# Redesigning a small binder for a Paenibacillus signal peptidase

The target is an endoplasmic reticulum-type signal peptidase from Paenibacillus.

Target sequence: MLASKGYVDIPSHGVSMFPLIRTGNICRFEPFSAERLQAGDILLYLSDKGVLVGHRYCRQTRENGRTLFICKGDSQDYDDPPLTSEQLLGRLVSIRKGRVELRADGLLLAGWGKIIIRLPLLSTGIHWYLRAARKLRGMKAVT

Starting binder: DRRERLARFLIVYAILRQSFDVSPEFAEFVERLIRRRFGLPDRAAFDRELARLGLPPSRRPDDPEGRAAVEAQAARYGVDPDGFRN

A model of the two together, with the target as the first chain:
Amino acid sequence: MLASKGYVDIPSHGVSMFPLIRTGNICRFEPFSAERLQAGDILLYLSDKGVLVGHRYCRQTRENGRTLFICKGDSQDYDDPPLTSEQLLGRLVSIRKGRVELRADGLLLAGWGKIIIRLPLLSTGIHWYLRAARKLRGMKAVT
Amino acid sequence: DRRERLARFLIVYAILRQSFDVSPEFAEFVERLIRRRFGLPDRAAFDRELARLGLPPSRRPDDPEGRAAVEAQAARYGVDPDGFRN
């Protein structure tokens, strides 16, 4: 049995991790070491503007001798601004959806993570679906 | 601005401790991360920066005056107190 690593349980807001993480889902994050990071992990990070963000880790790059981490929302067709290791707070362990808990290492979440990273058109499709849904809500509000 | 960025990080730390289910180990991890990023050598330096913002110290239990101070600074600096953005 592994020793306790610490945790935070924190609710999500927004649509950039649709469909797997939705507003109100309670997500557990734990500290991690960067060498154990794998493409498809979901990271909690603190942006340069002081916003807590939960997005999918895609890859790392190097710039001027520094390692930078690239994350992206599942429904976005663009990458987040690059991150330094000092901005990374935790890695997703589970998502609680009411009475149901999905583990990050479970088949559903791990499988989705591998698919969404390898098929960028899927992110584009989700993005346009959400834009269309937003416009329909706006049209109904005017009517 | 480095000073405003530190303020935002400290407010997020305070929100995490006050509003969410956070283990002591994770809170210490976030404290150490902020200290490393901004060159704060120890917990005393970290607590002095919290105090400059009127925020509760790292070891103090939550109380109503501390909560009000955290909420006020979150509003002032535009920090979302309700969760993470996805």

All structures and binding effects here are computed predictions, not measurements.

## Serine in place of Asp82, threonine in place of Asn86

The binder's Asp82 rests against the target's His13, while its Asn86 hydrogen-bonds along the target's Ser12 to Met17. Do these changes do anything to binding at all? Yes, they are predicted to strengthen it, and this design becomes the incumbent.

Ser82 adds a side-chain hydrogen bond to His13. Thr86 gives up Ser12 but bonds to the target's backbone from His13 through Ser16. Small hydroxyl groups seem to suit this loop, though either change could be responsible.

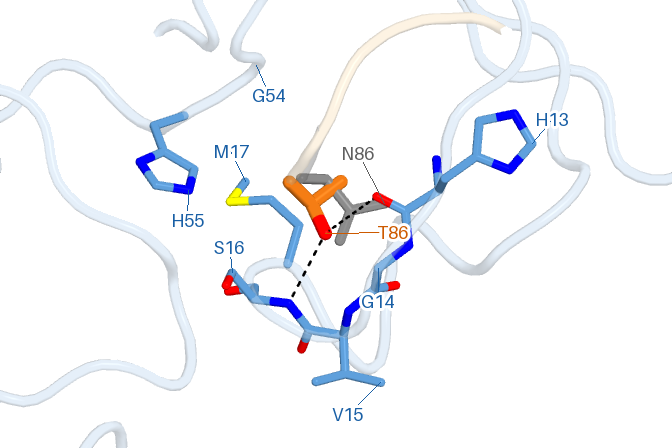
Threonine in place of Asn86 beside the target's His13 to Met17, with the old side chain gray, the new one orange and target residues blue. Throughout, dashed lines are the polar contacts of just the one model drawn; the text counts only contacts that most of the models share.

## Alanine in place of Arg8, glutamate in place of Ser82

The binder's Arg8 leans on the target's Gly50, and its Ser82 bonds to the target's His13. Might this pair make a weaker binder? Yes, the prediction is weaker, so the incumbent stays.

Ala8 has no lasting contact, Glu82 only grazes His13, and the binder's Phe84 and Thr86 lose some hydrogen bonds. Glutamate may be too long here, but the loss of arginine could also matter.

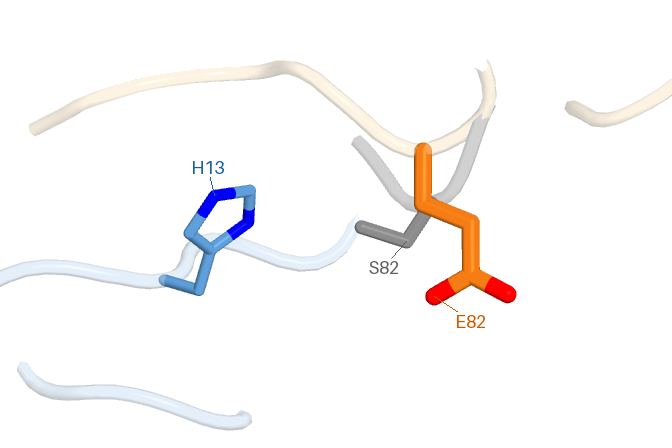
Glutamate in place of Ser82, near the target's His13.

## Alanine in place of Arg8, lysine in place of Phe26, asparagine in place of Thr86

Binder residues Arg8 and Thr86 meet the target's Gly50 and His13 loop, respectively. Phe26 covers the target's Gly6, Tyr7, Val8, Pro31 and Leu89. Is complex formation favored or disfavored? Strongly disfavored, by prediction, and the changes are dropped.

No reliable binding arrangement emerges. Ala8 and Asn86 have each appeared in docked designs, so suspicion falls on lysine's charge facing a greasy patch.

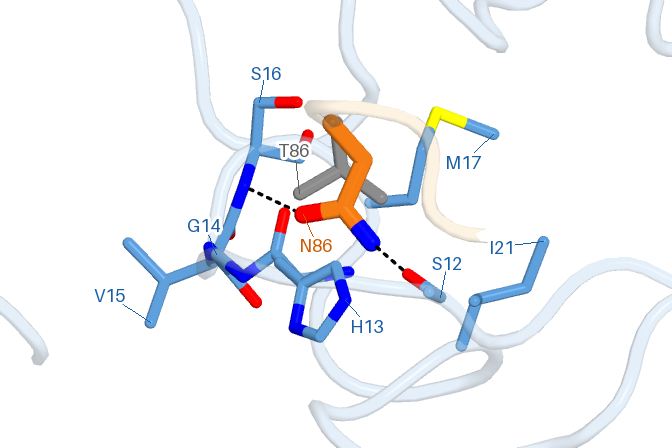
Asparagine in place of Thr86, with the target's Ser12 to Met17 and Ile21.

## Arginine in place of Phe29

Phe29, on the binder's second helix, touches the target's Pro31 and Leu89. Does arginine hurt binding? No, it is predicted to help, and it joins the incumbent.

Arg29 keeps only Pro31, while the binder's Leu16 gains the target's Leu52. An aromatic ring appears unnecessary here, but the contacts don't clearly explain the gain.

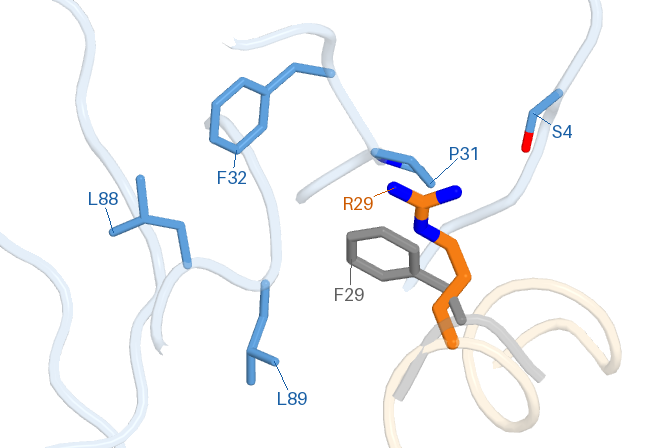
Arginine in place of Phe29, near the target's Pro31, Phe32 and Leu89.

## Arginine in place of Phe26, tyrosine in place of Phe84

The binder's Phe26 covers the target's Val8, Pro31 and Leu89. Its Phe84 fills a pocket lined by the target's Ile10, Pro11, Ser12, Cys27, Phe29, Leu44, Leu52 and Gly54. If both were replaced, would binding suffer? Yes, predicted binding suffers badly, and the incumbent stands.

Tyr84 keeps the pocket contacts, but Arg26 trades all its packing for a hydrogen bond to Leu89's backbone. That lost packing is the likelier cause, although burying tyrosine's hydroxyl may cost something too.

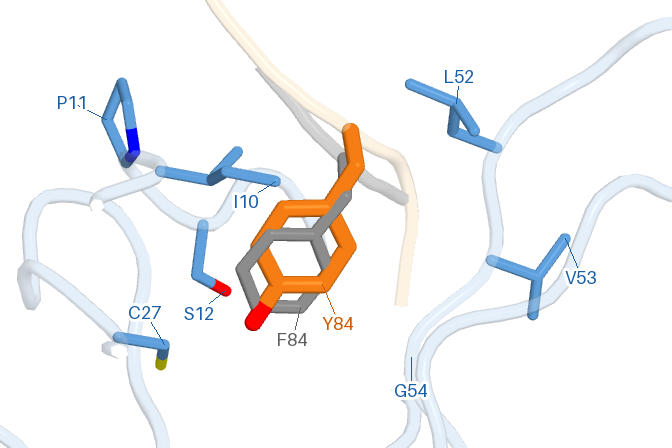
Tyrosine in place of Phe84, among the target's Ile10, Pro11, Cys27 and Leu52.

## Proline in place of Phe20, arginine in place of Phe26, asparagine in place of Thr86

The binder's Phe20 lies against the target's Ile10 and Pro11, Phe26 against its Val8 patch, and Thr86 along its His13 loop. Is this combination harmful or helpful? Very harmful, the prediction suggests, so it is discarded.

The binder finds no dependable placement. Position 26 again carries a charge, and proline may distort the binder strand that pairs with the target.

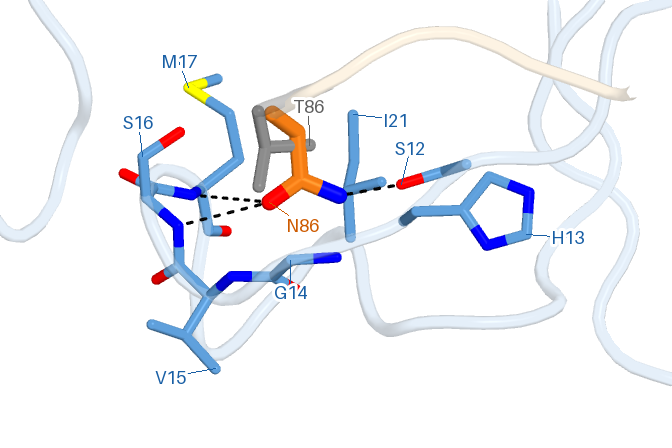
Asparagine in place of Thr86, beside the target's Ser12 to Met17.

## Methionine in place of Phe9, tyrosine in place of Val22

The binder's Phe9 touches the target's Leu46 and Gly50, and its Val22 touches the target's Val8. Do these changes affect binding? Not really: they are predicted to be neutral and are not kept.

Met9 preserves both contacts and adds the target's Asp48, while Tyr22 still meets Val8. Both sites seem to tolerate other sizeable side chains.

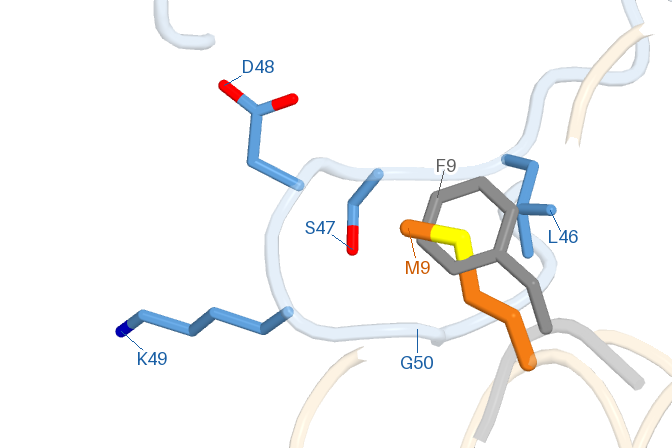
Methionine in place of Phe9, alongside the target's Leu46 to Gly50.

## Arginine in place of Phe26, tyrosine in place of both Phe84 and Arg85

The binder's two phenylalanines occupy the hydrophobic patch and pocket, while its Arg85 pairs backbone to backbone with the target's Leu52 and Gly54. Would this trial give a weaker binder? Yes, a far weaker one is predicted, and the incumbent remains.

The binder shifts. Arg26 touches only the target's Pro31, Tyr84 only its Ile10 and Ser12, and Tyr85 loses the backbone pairing. Disturbing several anchors together probably explains the drop.

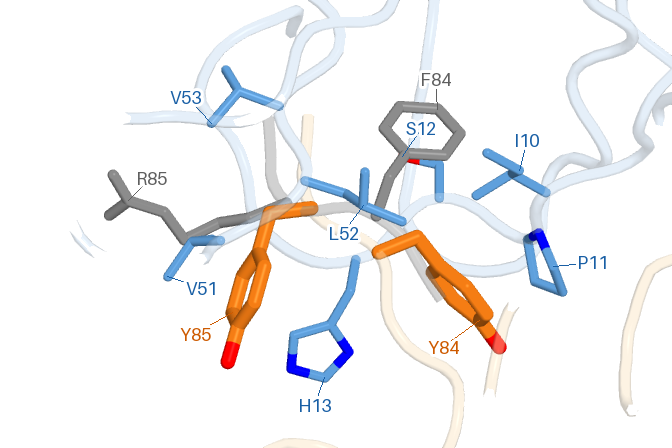
Tyrosines in place of Phe84 and Arg85, near the target's Ile10 to His13 and Val51 to Val53.

## Glutamate in place of Gln73

Gln73, on the binder's fourth helix, makes no regular contact with the target. Does glutamate favor or disfavor the complex? Neither, in the prediction, so glutamine stays.

Glu73 also sits clear of the target, which probably explains why its charge matters little.

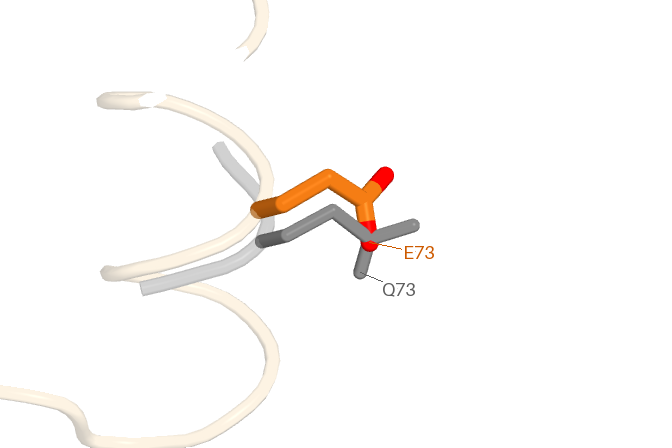
Glutamate in place of Gln73, with no target residue close enough to draw.

## Alanine in place of both Phe9 and Phe20, proline in place of Val22

These binder residues touch the target's Leu46 and Gly50, its Ile10 and Pro11, and its Val8, respectively. Does replacing them hurt binding? Yes, severely in the prediction, and none is retained.

The alanines scarcely reach the target. Pro22 still meets Val8, but the binder's Asp21 loses its backbone bond to the target's Asp9. Reduced packing and a strained strand may both contribute.

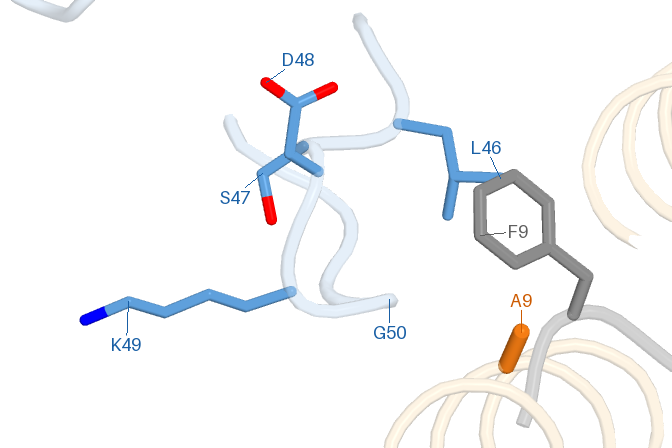
Alanine in place of Phe9, facing the target's Leu46 to Gly50.

## Lysine in place of Arg5, isoleucine in place of Phe26, leucine in place of Phe84

The binder's Arg5 bonds to the backbone of the target's Asp48, and the phenylalanines fill their hydrophobic sites. If these changes were made, would binding suffer? No, it is expected to hold steady, leaving the incumbent in place.

Lys5 merely brushes Asp48. Ile26 keeps the target's Val8, Glu30 and Pro31, and Leu84 retains most pocket contacts. Hydrophobic character seems to matter more than a ring at both sites.

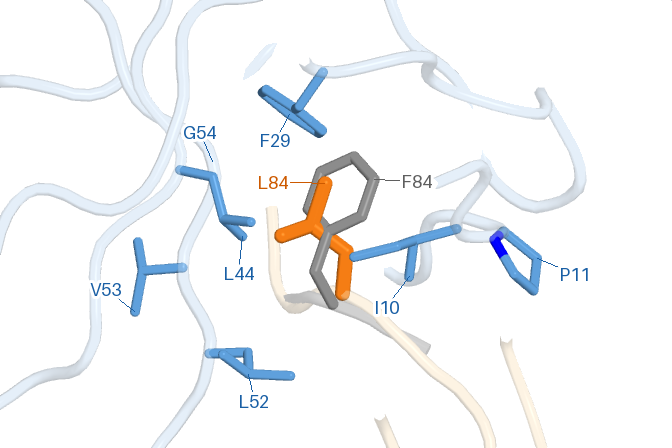
Leucine in place of Phe84, among the target's Ile10, Phe29, Leu44 and Leu52.

## Histidine in place of Phe9, alanine in place of Leu33, arginine in place of Gly78

The binder's Phe9 meets the target's Leu46 and Gly50, Leu33 skims the target's Glu86, Leu88 and Leu89, and Gly78 has no consistent contact. Are these changes harmful or helpful? Helpful, according to the prediction, and all three enter the incumbent.

His9 keeps the same partners, Ala33 remains peripheral, and Arg78 stays clear. The binder's Arg29 and Val30 now reach Leu89, and Arg29 bonds to the backbone of the target's Phe32. Alanine might let the second helix settle closer, but no change is tested alone.

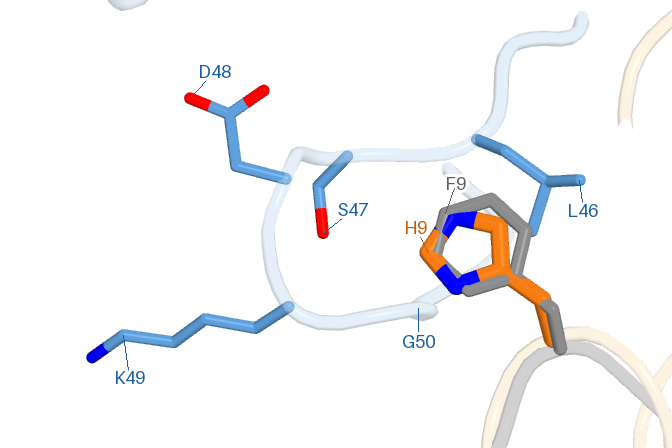
Histidine in place of Phe9, next to the target's Leu46 to Gly50.

## Asparagine in place of Arg8, histidine in place of Phe84

The binder's Arg8 now bonds to the backbone of the target's Lys49, and Phe84 occupies the pocket. Does this pair do anything to binding? Yes, it weakens predicted binding and is set aside.

Asn8 preserves the bond, but His84 touches only the target's Ile10 and Ser12 and loses its backbone pairing. Its polar ring probably suits the oily pocket poorly.

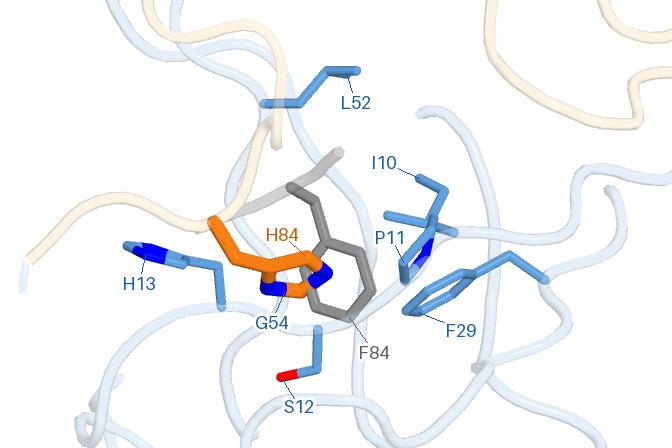
Histidine in place of Phe84, near the target's Ile10 to His13, Phe29 and Leu52.

## Lysine in place of Phe84

Besides filling the pocket, the binder's Phe84 makes backbone bonds to the target's Pro11 and His13. Might lysine make this a weaker binder? Yes, weaker as modelled, so phenylalanine stays.

Lys84 holds no stable contact with the target. This lone change suggests that the pocket cannot compensate for burying a charge.

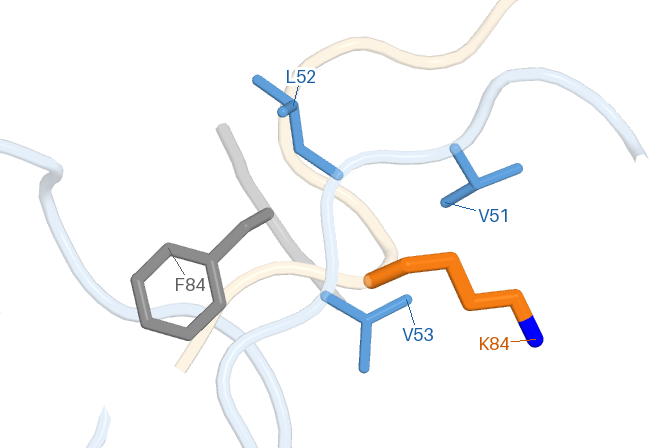
Lysine in place of Phe84, with the old binder overlaid on the new pose, near the target's Val51 to Val53.

## Alanine in place of both Phe20 and Arg37, methionine in place of Ala33

The binder's Phe20 touches the target's Ile10 and Pro11, and Ala33 grazes its Glu86 and Leu89. Arg37 forms a salt bridge with the target's Asp48 and touches its Gln87. Is the complex favored or disfavored? Disfavored, computationally, and the incumbent is unchanged.

Met33 packs against the target's Leu46, Gln87 and Leu89, but Ala20 hardly makes contact and the salt bridge disappears. Those losses plausibly outweigh the added packing.

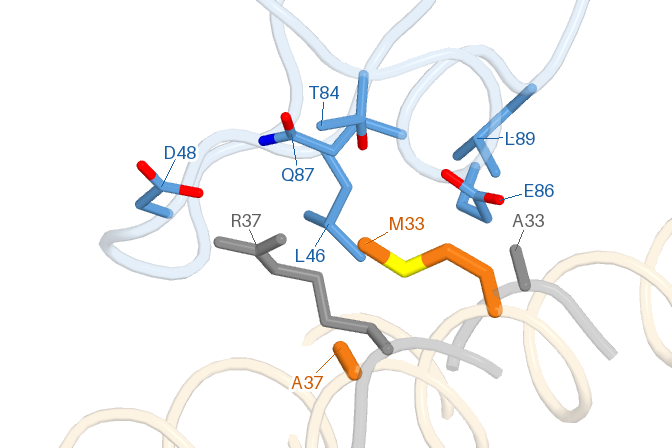
Methionine in place of Ala33 and alanine in place of Arg37, near the target's Leu46, Asp48, Gln87 and Leu89.

## Tyrosine in place of both Arg5 and Leu16, tryptophan in place of Arg85

The binder's Arg5 now only brushes the target's Asp48, Leu16 touches its Leu52, and Arg85 pairs with its backbone. Do these aromatics hurt binding? Yes, the predicted loss is large, and they are not adopted.

Tyr5 remains marginal, Tyr16 adds the target's Val8 and Ile10, and Trp85 adds its His13 and Gly14 while keeping the pairing. The binder's Val12 and Arg37 lose some packing. Crowding is possible, but the contacts don't explain so large a drop.

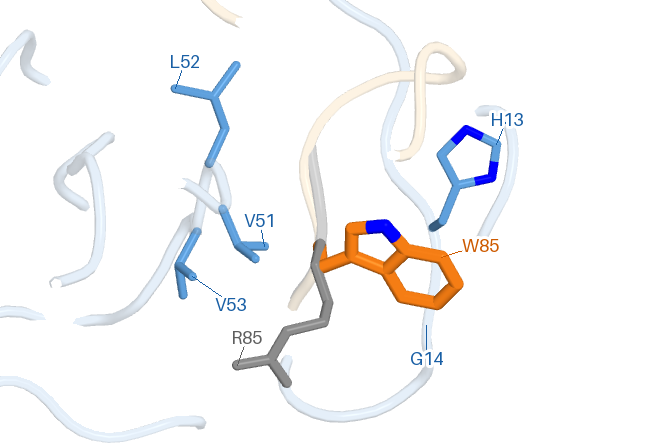
Tryptophan in place of Arg85, near the target's His13, Gly14 and Val51 to Val53.

## The best design and what the target wants

The best design carries His9, Arg29, Ala33, Arg78, Ser82 and Thr86, and is predicted to bind far better than the starting binder, with a confidently modelled interface.

Final binder: DRRERLARHLIVYAILRQSFDVSPEFAERVERAIRRRFGLPDRAAFDRELARLGLPPSRRPDDPEGRAAVEAQAARYRVDPSGFRT

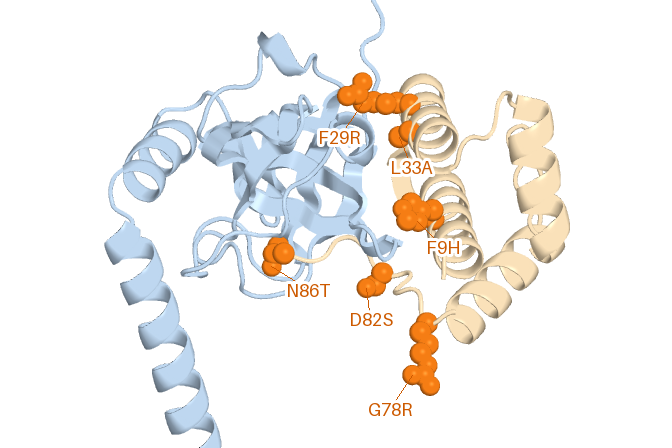
The final complex, with the target pale blue, the binder pale orange and side chains that differ from the start as orange spheres.

The predictions favor two hydrophobic anchors on the binder: position 84 in the pocket around the target's Ile10, Phe29 and Leu52, and position 26 over its Val8, Pro31 and Leu89. Phenylalanine suits both, and Leu84 with Ile26 appears tolerable. Designs with histidine or lysine at 84, or lysine or arginine at 26, all fare worse, though only Lys84 is tested alone.

They also favor preserving the backbone pairing of binder residues 21 and 23 with the target's Asp9 and Tyr7, and of 84 to 86 with its Pro11, His13, Leu52 and Gly54. Small hydroxyl side chains at binder positions 82 and 86 suit the target's His13 loop. Around these, the favored binder keeps a large hydrophobic side chain at 20, has arginine at 29, and retains Arg37 opposite the target's Asp48, while position 9 accepts histidine or methionine. On the evidence of combined changes, the predictions argue against proline in the binder's pairing strand and against adding aromatic bulk at 5, 16 and 85 together.